# Shaping a Minibinder for FN3con

Our target is FN3con, from a synthetic construct: MHHHHHHLVPRGSPSPPGNLRVTDVTSTSVTLSWEPPPGPITGYRVEYREAGGEWKEVTVPGSETSYTVTGLKPGTEYEFRVRAVNGAGEGPPSSVSVTT

Our starting binder is a 90-residue minibinder: MPPTTPEDRRERRRLRRRYILQARNAREHMRSDRRLIRRYRRELRRLRNADEPDEELIEYYIGLIRSSIRHYYRAIAIYRRNRRLAAALA

This is the structural model for those sequences.
């Protein structure tokens, strides 16, 4: 009846996104790019803050591998985190910091 | 407004250098995107050739390819913009 197929998709919450990096910076925006962890991935949570500030977050569809955060203050250091989400839950983040 | 003080000239040089580095970074991302697109196409072919194709996973990989192509063209635009900005501060 049921077969054990070889799936590339792990059981459980996802691994962190791979190779998270900043692909564009302006005075008021940051574009992040990443490689999906073994999938399928249903979504990503992108979290960001000024150093010492409150975390803000956005949700990104699982088929996306980049996102641009806008509305940032110029000359300001921000920390970014990206977590993958699948049917089993949310995984640990990958992080990067950059100054606008 | 043209730089008028030593401090203004140092800031101009720092900003130009930042644009140059950002253009180089965008070029590296163009290369990375091409590698990812090739990898995802290979995985998609493997999934389509499976004895029991997983249509949901196939559609997921199609989405990844589409996103990577979009990111590739964005990286080209970022590269060009930063080159223009660096040239303006030369």
């Amino acid at each position: 009846m049921h077969h054990h197929h070889h799936h590339l998709v792990p059981r459980g919450s996802p691994s962190p996104p791979g190779n998270l990096r900043v692909t564009d910076v302006t005075s008021t925006s940051v574009t992040l790019s990443w490689e999906p962890p073994p999938g399928p991935i249903t979504g990503y949570r992108v979290e960001y803050r000024e150093a010492g500030g409150e975390w803000k977050e956005v949700t990104v569809p699982g088929s996306e591998t980049s996102y641009t955060v806008t509305g940032l203050k110029p000359g300001t250091e921000y920390e970014f985190r990206v977590r993958a989400v699948n049917g089993a839950g949310e995984g640990p983040p990958s992080s990067v910091s950059v100054t606008t | 407004m043209p730089p008028t003080t030593p401090e203004d000239r140092r800031e101009r040089r720092r900003l130009r250098r930042r644009y140059i580095l950002q253009a180089r970074n965008a070029r590296e991302h163009m290369r990375s995107d091409r590698r990812l697109i090739r990898r995802y196409r290979r995985e998609l072919r493997r999934l389509r050739n499976a004895d029991e194709p997983d249509e949901e996973l196939i559609e997921y990989y199609i989405g990844l390819i589409r996103s990577s192509i979009r990111h590739y063209y964005r990286a080209i635009a970022i590269y060009r913009r930063n080159r223009r900005l660096a040239a303006a501060l030369a």

The binder lays two helices across the target's strands and loops. Helix 1 passes the target's Arg21, Glu35 and Thr99, while helix 2 runs from the target's Pro40, past Ser63 through Ser66, to Asp24. Every structure and outcome we will discuss is computed, and none is measured.

## 1. L36M+R81L

This variant is predicted to bind less tightly than the starting design. The binder's Leu36 rests against the target's Glu35, and its Arg81 forms a salt bridge with the target's Asp24. Leucine cannot replace that charge, which may explain the loss, but we have no reliable pose to check.

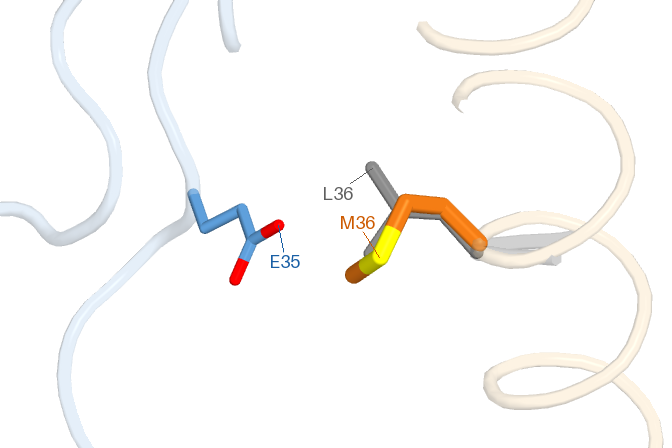
L36M beside the target's Glu35, with the old side chain gray, the new one orange and the target blue. Each close-up shows one of several predicted models, with close polar atoms joined by dashes; the text goes by what most predictions agree on, which may be fewer bonds.

## 2. Y60K+L64Y

With these substitutions, predicted affinity falls sharply. In helix 2, Tyr60 covers the target's Pro40 and Ile41, and Leu64 meets its Pro36 and Ser63. A charge and a bulkier ring may suit this largely nonpolar patch poorly, though the variant's placement is uncertain.

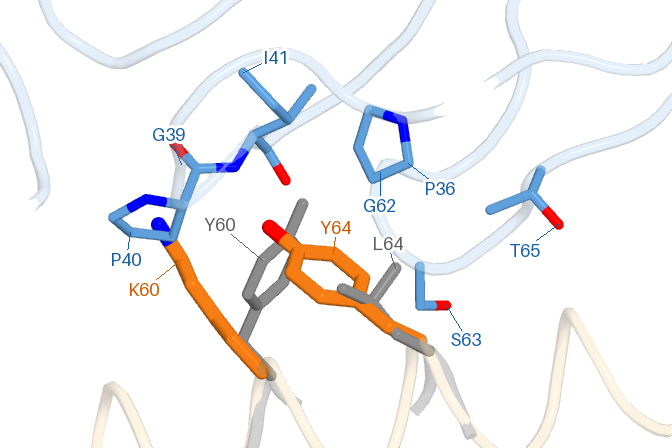
Y60K+L64Y, laid onto the earlier pose, near the target's Pro36, Pro40, Ile41 and Ser63.

## 3. E52H+I78K

The prediction places this variant far below the starting design, with no dependable pose. The binder's Glu52 sits in a loop without lasting target contact, while its Ile78 leans on the target's Asp24. Lysine might seem a natural partner for aspartate, but we see no sign of that benefit.

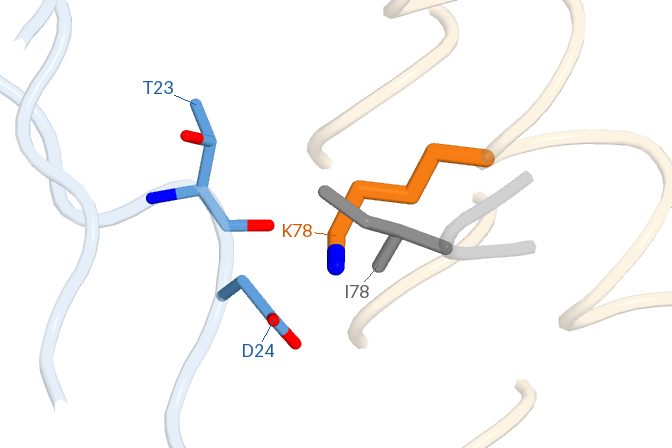
I78K beside the target's Thr23 and Asp24.

## 4. Y60N+I78L

The computed outcome is strongly negative for binding. Asparagine lacks the broad ring that Tyr60 lays over the target's Pro40 and Ile41, and leucine changes the branching beside the target's Asp24. I suspect the missing ring, but the pose is too uncertain to say.

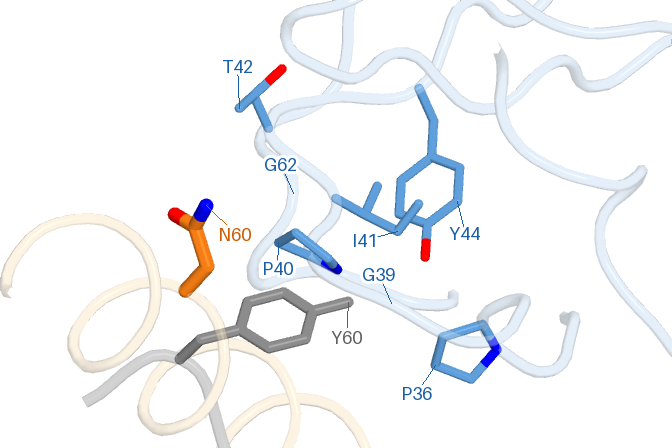
Y60N near the target's Pro36, Pro40 and Ile41.

## 5. N25D+L64M

Against the starting design, this variant loses heavily on predicted affinity and has no clear pose. The binder's Asn25 hydrogen-bonds to the backbone of the target's Val22, and aspartate lacks its donor group. Methionine, more flexible than Leu64, may also fit less neatly against the target's Pro36.

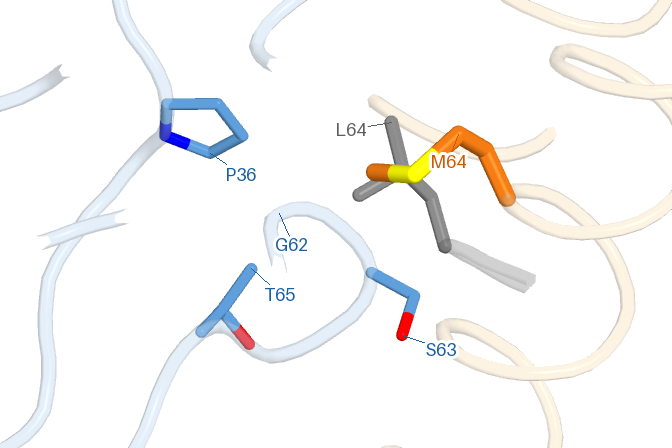
L64M near the target's Pro36, Ser63 and Thr65.

## 6. L57I+R81V

We expect this variant to bind much less tightly than the starting design. The binder's Leu57 touches the target's Pro40, and Arg81 again gives up the charge facing the target's Asp24. Isoleucine and valine also favor helices less than the residues they replace. Without a trustworthy pose, these explanations stay open.

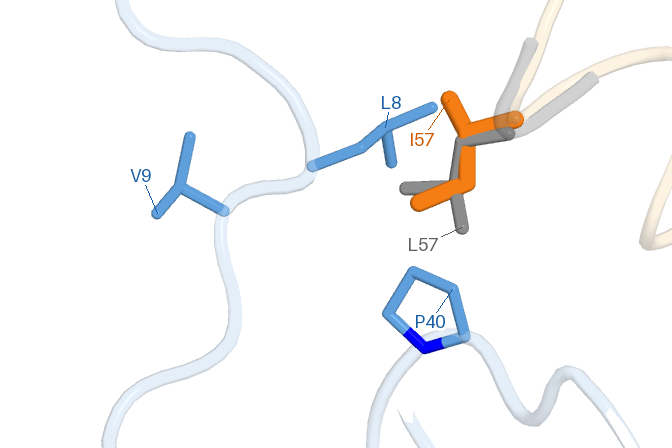
L57I near the target's Leu8, Val9 and Pro40.

## 7. S32D+H71N

With this pair, predicted affinity rises sharply. The binder's His71 hydrogen-bonds to the target's Ser33, whereas Asn71 bonds to Thr65 and Ser66, hydroxyl-bearing residues that suit a small amide. Binder position 32 only grazes the target's Asn19 and Arg21, before and after. Asn25 loses its backbone bond, and the binder's Tyr40 leaves the target's Pro36. The new hydrogen bonds may outweigh those losses, though neither substitution is tested alone. We carry both forward.

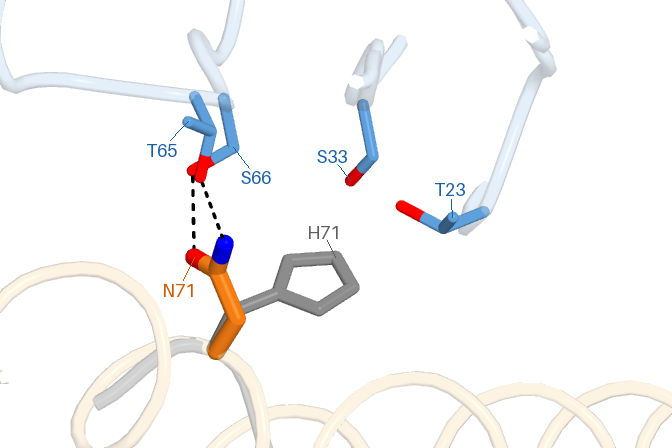
H71N among the target's Thr23, Ser33, Thr65 and Ser66.

## 8. R35K+L36A

The prediction puts this variant about level with the best design so far, which we keep. In helix 1, Arg35 has a salt bridge to the target's Glu35 and Leu36 touches the same residue, but neither replacement holds contact. Meanwhile, Tyr60 gains the target's Ser63 and Leu64 loses its Pro36. These contacts with Glu35 look dispensable.

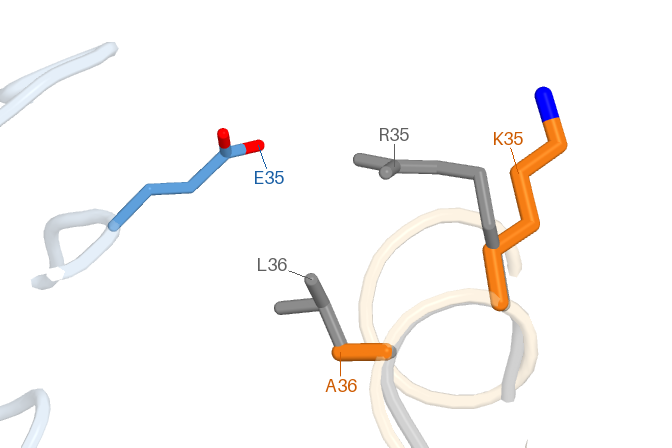
R35K+L36A beside the target's Glu35.

## 9. Y60T+I78V

Here the computed effect on binding is strongly unfavorable. Tyr60 covers the target's Pro40 and Ile41 and hydrogen-bonds to the Ile41 backbone, while the short threonine makes no lasting contact. Nearby, Leu57 loses the target's Pro40 and Leu64 its Ser63. Val78 still meets the target's Asp24, and the binder's Asp33 gains a salt bridge to the target's Arg21, so the missing tyrosine is the likelier cause.

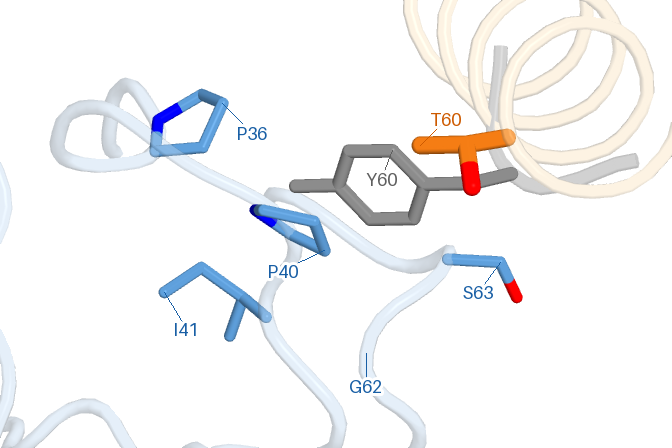
Y60T near the target's Pro36, Pro40, Ile41 and Ser63.

## 10. L64H+R70Y

This variant trails the best design so far by a wide margin in predicted affinity. Histidine brings a polar ring to Leu64's place by the target's Pro36, and tyrosine cannot reproduce Arg70's salt bridge with the target's Glu64. Either could matter, and no convincing pose emerges.

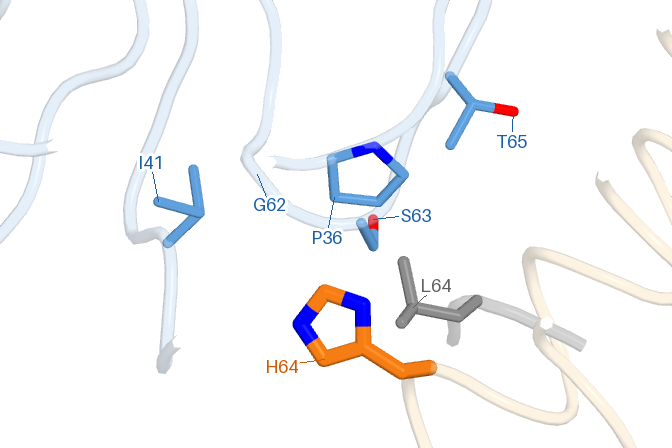
L64H near the target's Pro36, Ile41, Ser63 and Thr65.

## 11. Y60F+R70Y

This complex is predicted to be much weaker than that of the best design so far. Phenylalanine keeps Tyr60's ring but drops the hydroxyl that presumably bonds to the target's Ile41 backbone. Arg70's charge is also gone and the pose is unresolved, so we cannot single out the hydroxyl.

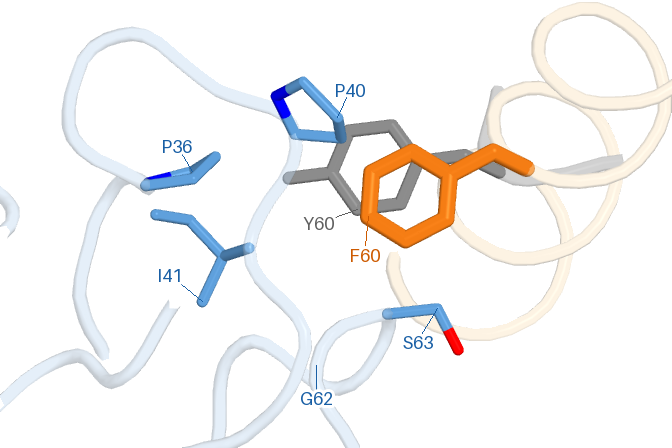
Y60F, laid onto the earlier pose, near the target's Pro36, Pro40 and Ile41.

## 12. L57F+I78V

With these two substitutions, predicted affinity rises. Where Leu57 touches only the target's Pro40, the broader Phe57 also reaches Leu8 and Gly39. Val78 keeps Ile78's contact with the target's Asp24, and the binder's Asp33 gains a salt bridge to the target's Arg21. Either gain could contribute, and we carry both substitutions forward.

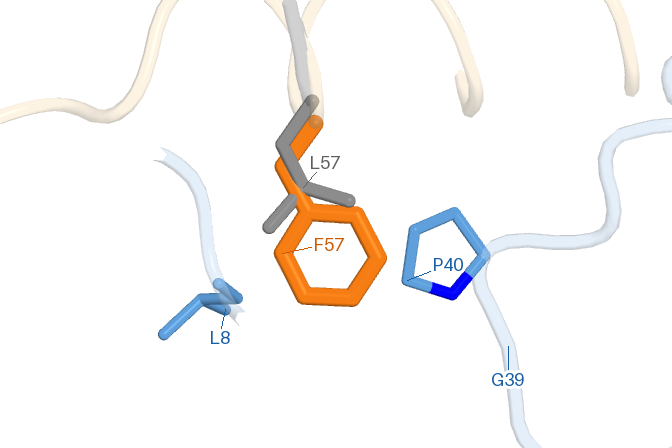
L57F beside the target's Leu8, Gly39 and Pro40.

## 13. H29D+D33F

The prediction places this variant above the best design so far. In helix 1, Asp29 keeps His29's contact with the target's Thr23 and adds a salt bridge to Arg21. Phe33 surrenders Asp33's bridge to that arginine and settles against the target's Ser33, while the binder's Asp32 now pairs with Arg21 too. The arginine appears better served by this arrangement of acids, and both substitutions stay.

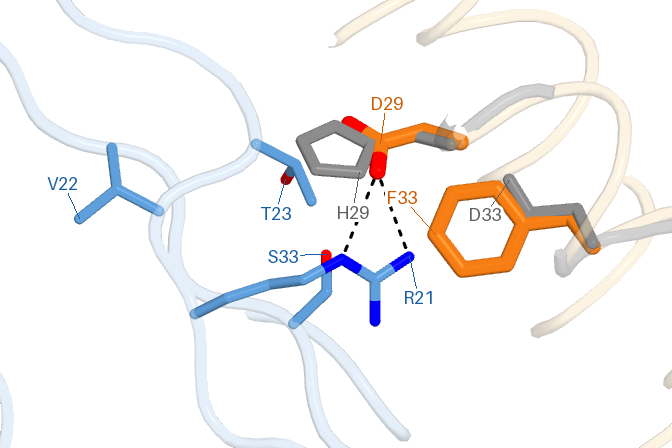
H29D+D33F near the target's Arg21, Val22, Thr23 and Ser33.

## 14. R18N+F57L

The computed outcome is roughly flat for binding, so the design stays unchanged. The shorter Asn18 loses Arg18's hydrogen bond to the backbone of the target's Thr99. Leu57 keeps the target's Pro40 but loses Leu8. This should make us cautious about crediting Phe57 for the earlier gain.

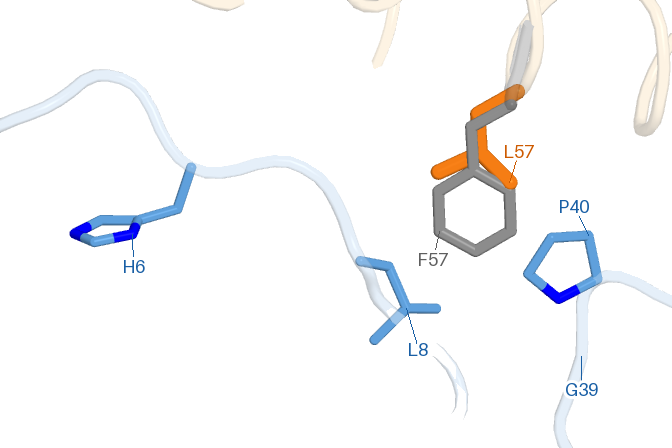
F57L near the target's Leu8, Gly39 and Pro40.

## 15. G63S+L64Q

Against the best design so far, this variant loses badly on predicted affinity. The binder's Gly63 only brushes the target's Ser63, and an added side chain might crowd it. Glutamine puts a polar amide where Leu64 meets the target's Pro36. The pose is too doubtful to separate these effects.

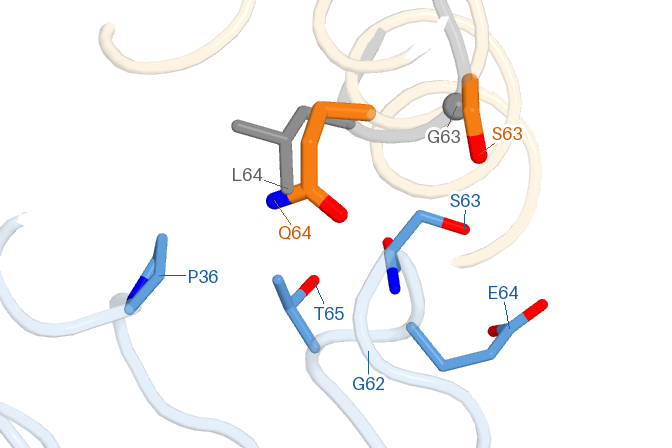
G63S+L64Q, laid onto the earlier pose, near the target's Pro36, Ser63, Glu64 and Thr65.

## 16. R18M+R39E

We expect this variant to bind about as tightly as the best design so far, which stands. The binder loses Arg18's bond to the target's Thr99 and Arg39's salt bridge to its Glu35. The binder's Arg35 takes over that bridge, perhaps compensating, although its Asp32 now sits near the like-charged Glu35.

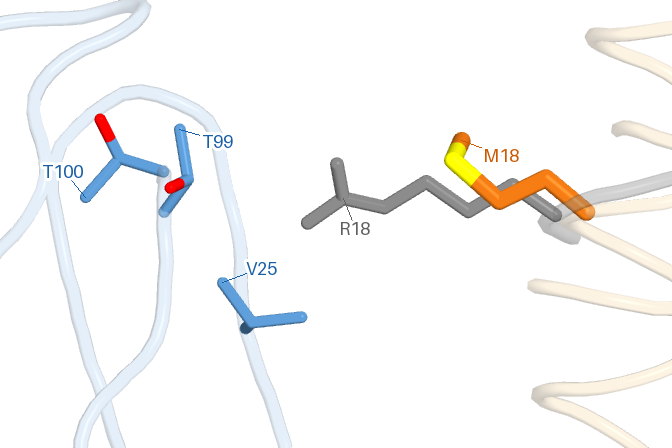
R18M near the target's Val25, Thr99 and Thr100.

## 17. D29Q+D54S

With this pair, predicted affinity drops steeply. Gln29 still touches the target's Thr23 but loses Asp29's salt bridge to Arg21. In the binder's loop, Ser54 loses Asp54's contact with the target's Leu8. The missing charge is a plausible cause, though the loop substitution may share the blame.

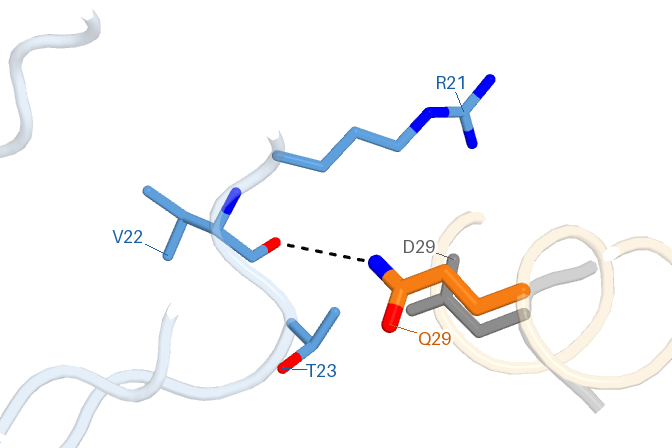
D29Q beside the target's Arg21, Val22 and Thr23.

## The resulting design

The best design overall is variant 13, carrying H29D+S32D+D33F+L57F+H71N+I78V: MPPTTPEDRRERRRLRRRYILQARNAREDMRDFRRLIRRYRRELRRLRNADEPDEEFIEYYIGLIRSSIRNYYRAIAVYRRNRRLAAALA

It is predicted to bind far better than the starting design, and its modelled interface is confident.

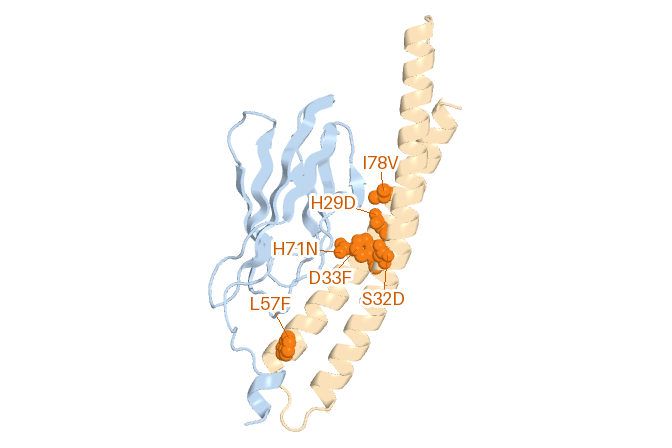
The final complex, with the target pale blue, the binder pale orange and the substituted side chains as orange spheres.

## What this target wants

Substitutions always come in pairs here, so advice about single positions is inference. Along helix 2, the predictions favor Tyr60 and Leu64 over the target's Pro36, Pro40, Ile41 and Ser63. Every variant replacing either fares much worse, even with a similar side chain. Leucine or phenylalanine serves at binder position 57. The target's Leu8 lies just after its histidine tag, so contacts there may be specific to this construct.

The predictions also favor small polar side chains, Ser67 and Asn71, at the target's Thr65 and Ser66, with Arg74 bonding alongside. They favor matched charges as well: Asp29 and Asp32 facing the target's Arg21, Arg70 facing Glu64, and Arg81 facing Asp24. The favored design also places nonpolar Phe33 against the target's Ser33 and Val78 against its Asp24.

The binder's Arg18, Arg35, Leu36 and Arg39 appear more forgiving. What the predictions advise against is disturbing Tyr60 or Leu64, or removing the charges at binder positions 29, 70 and 81.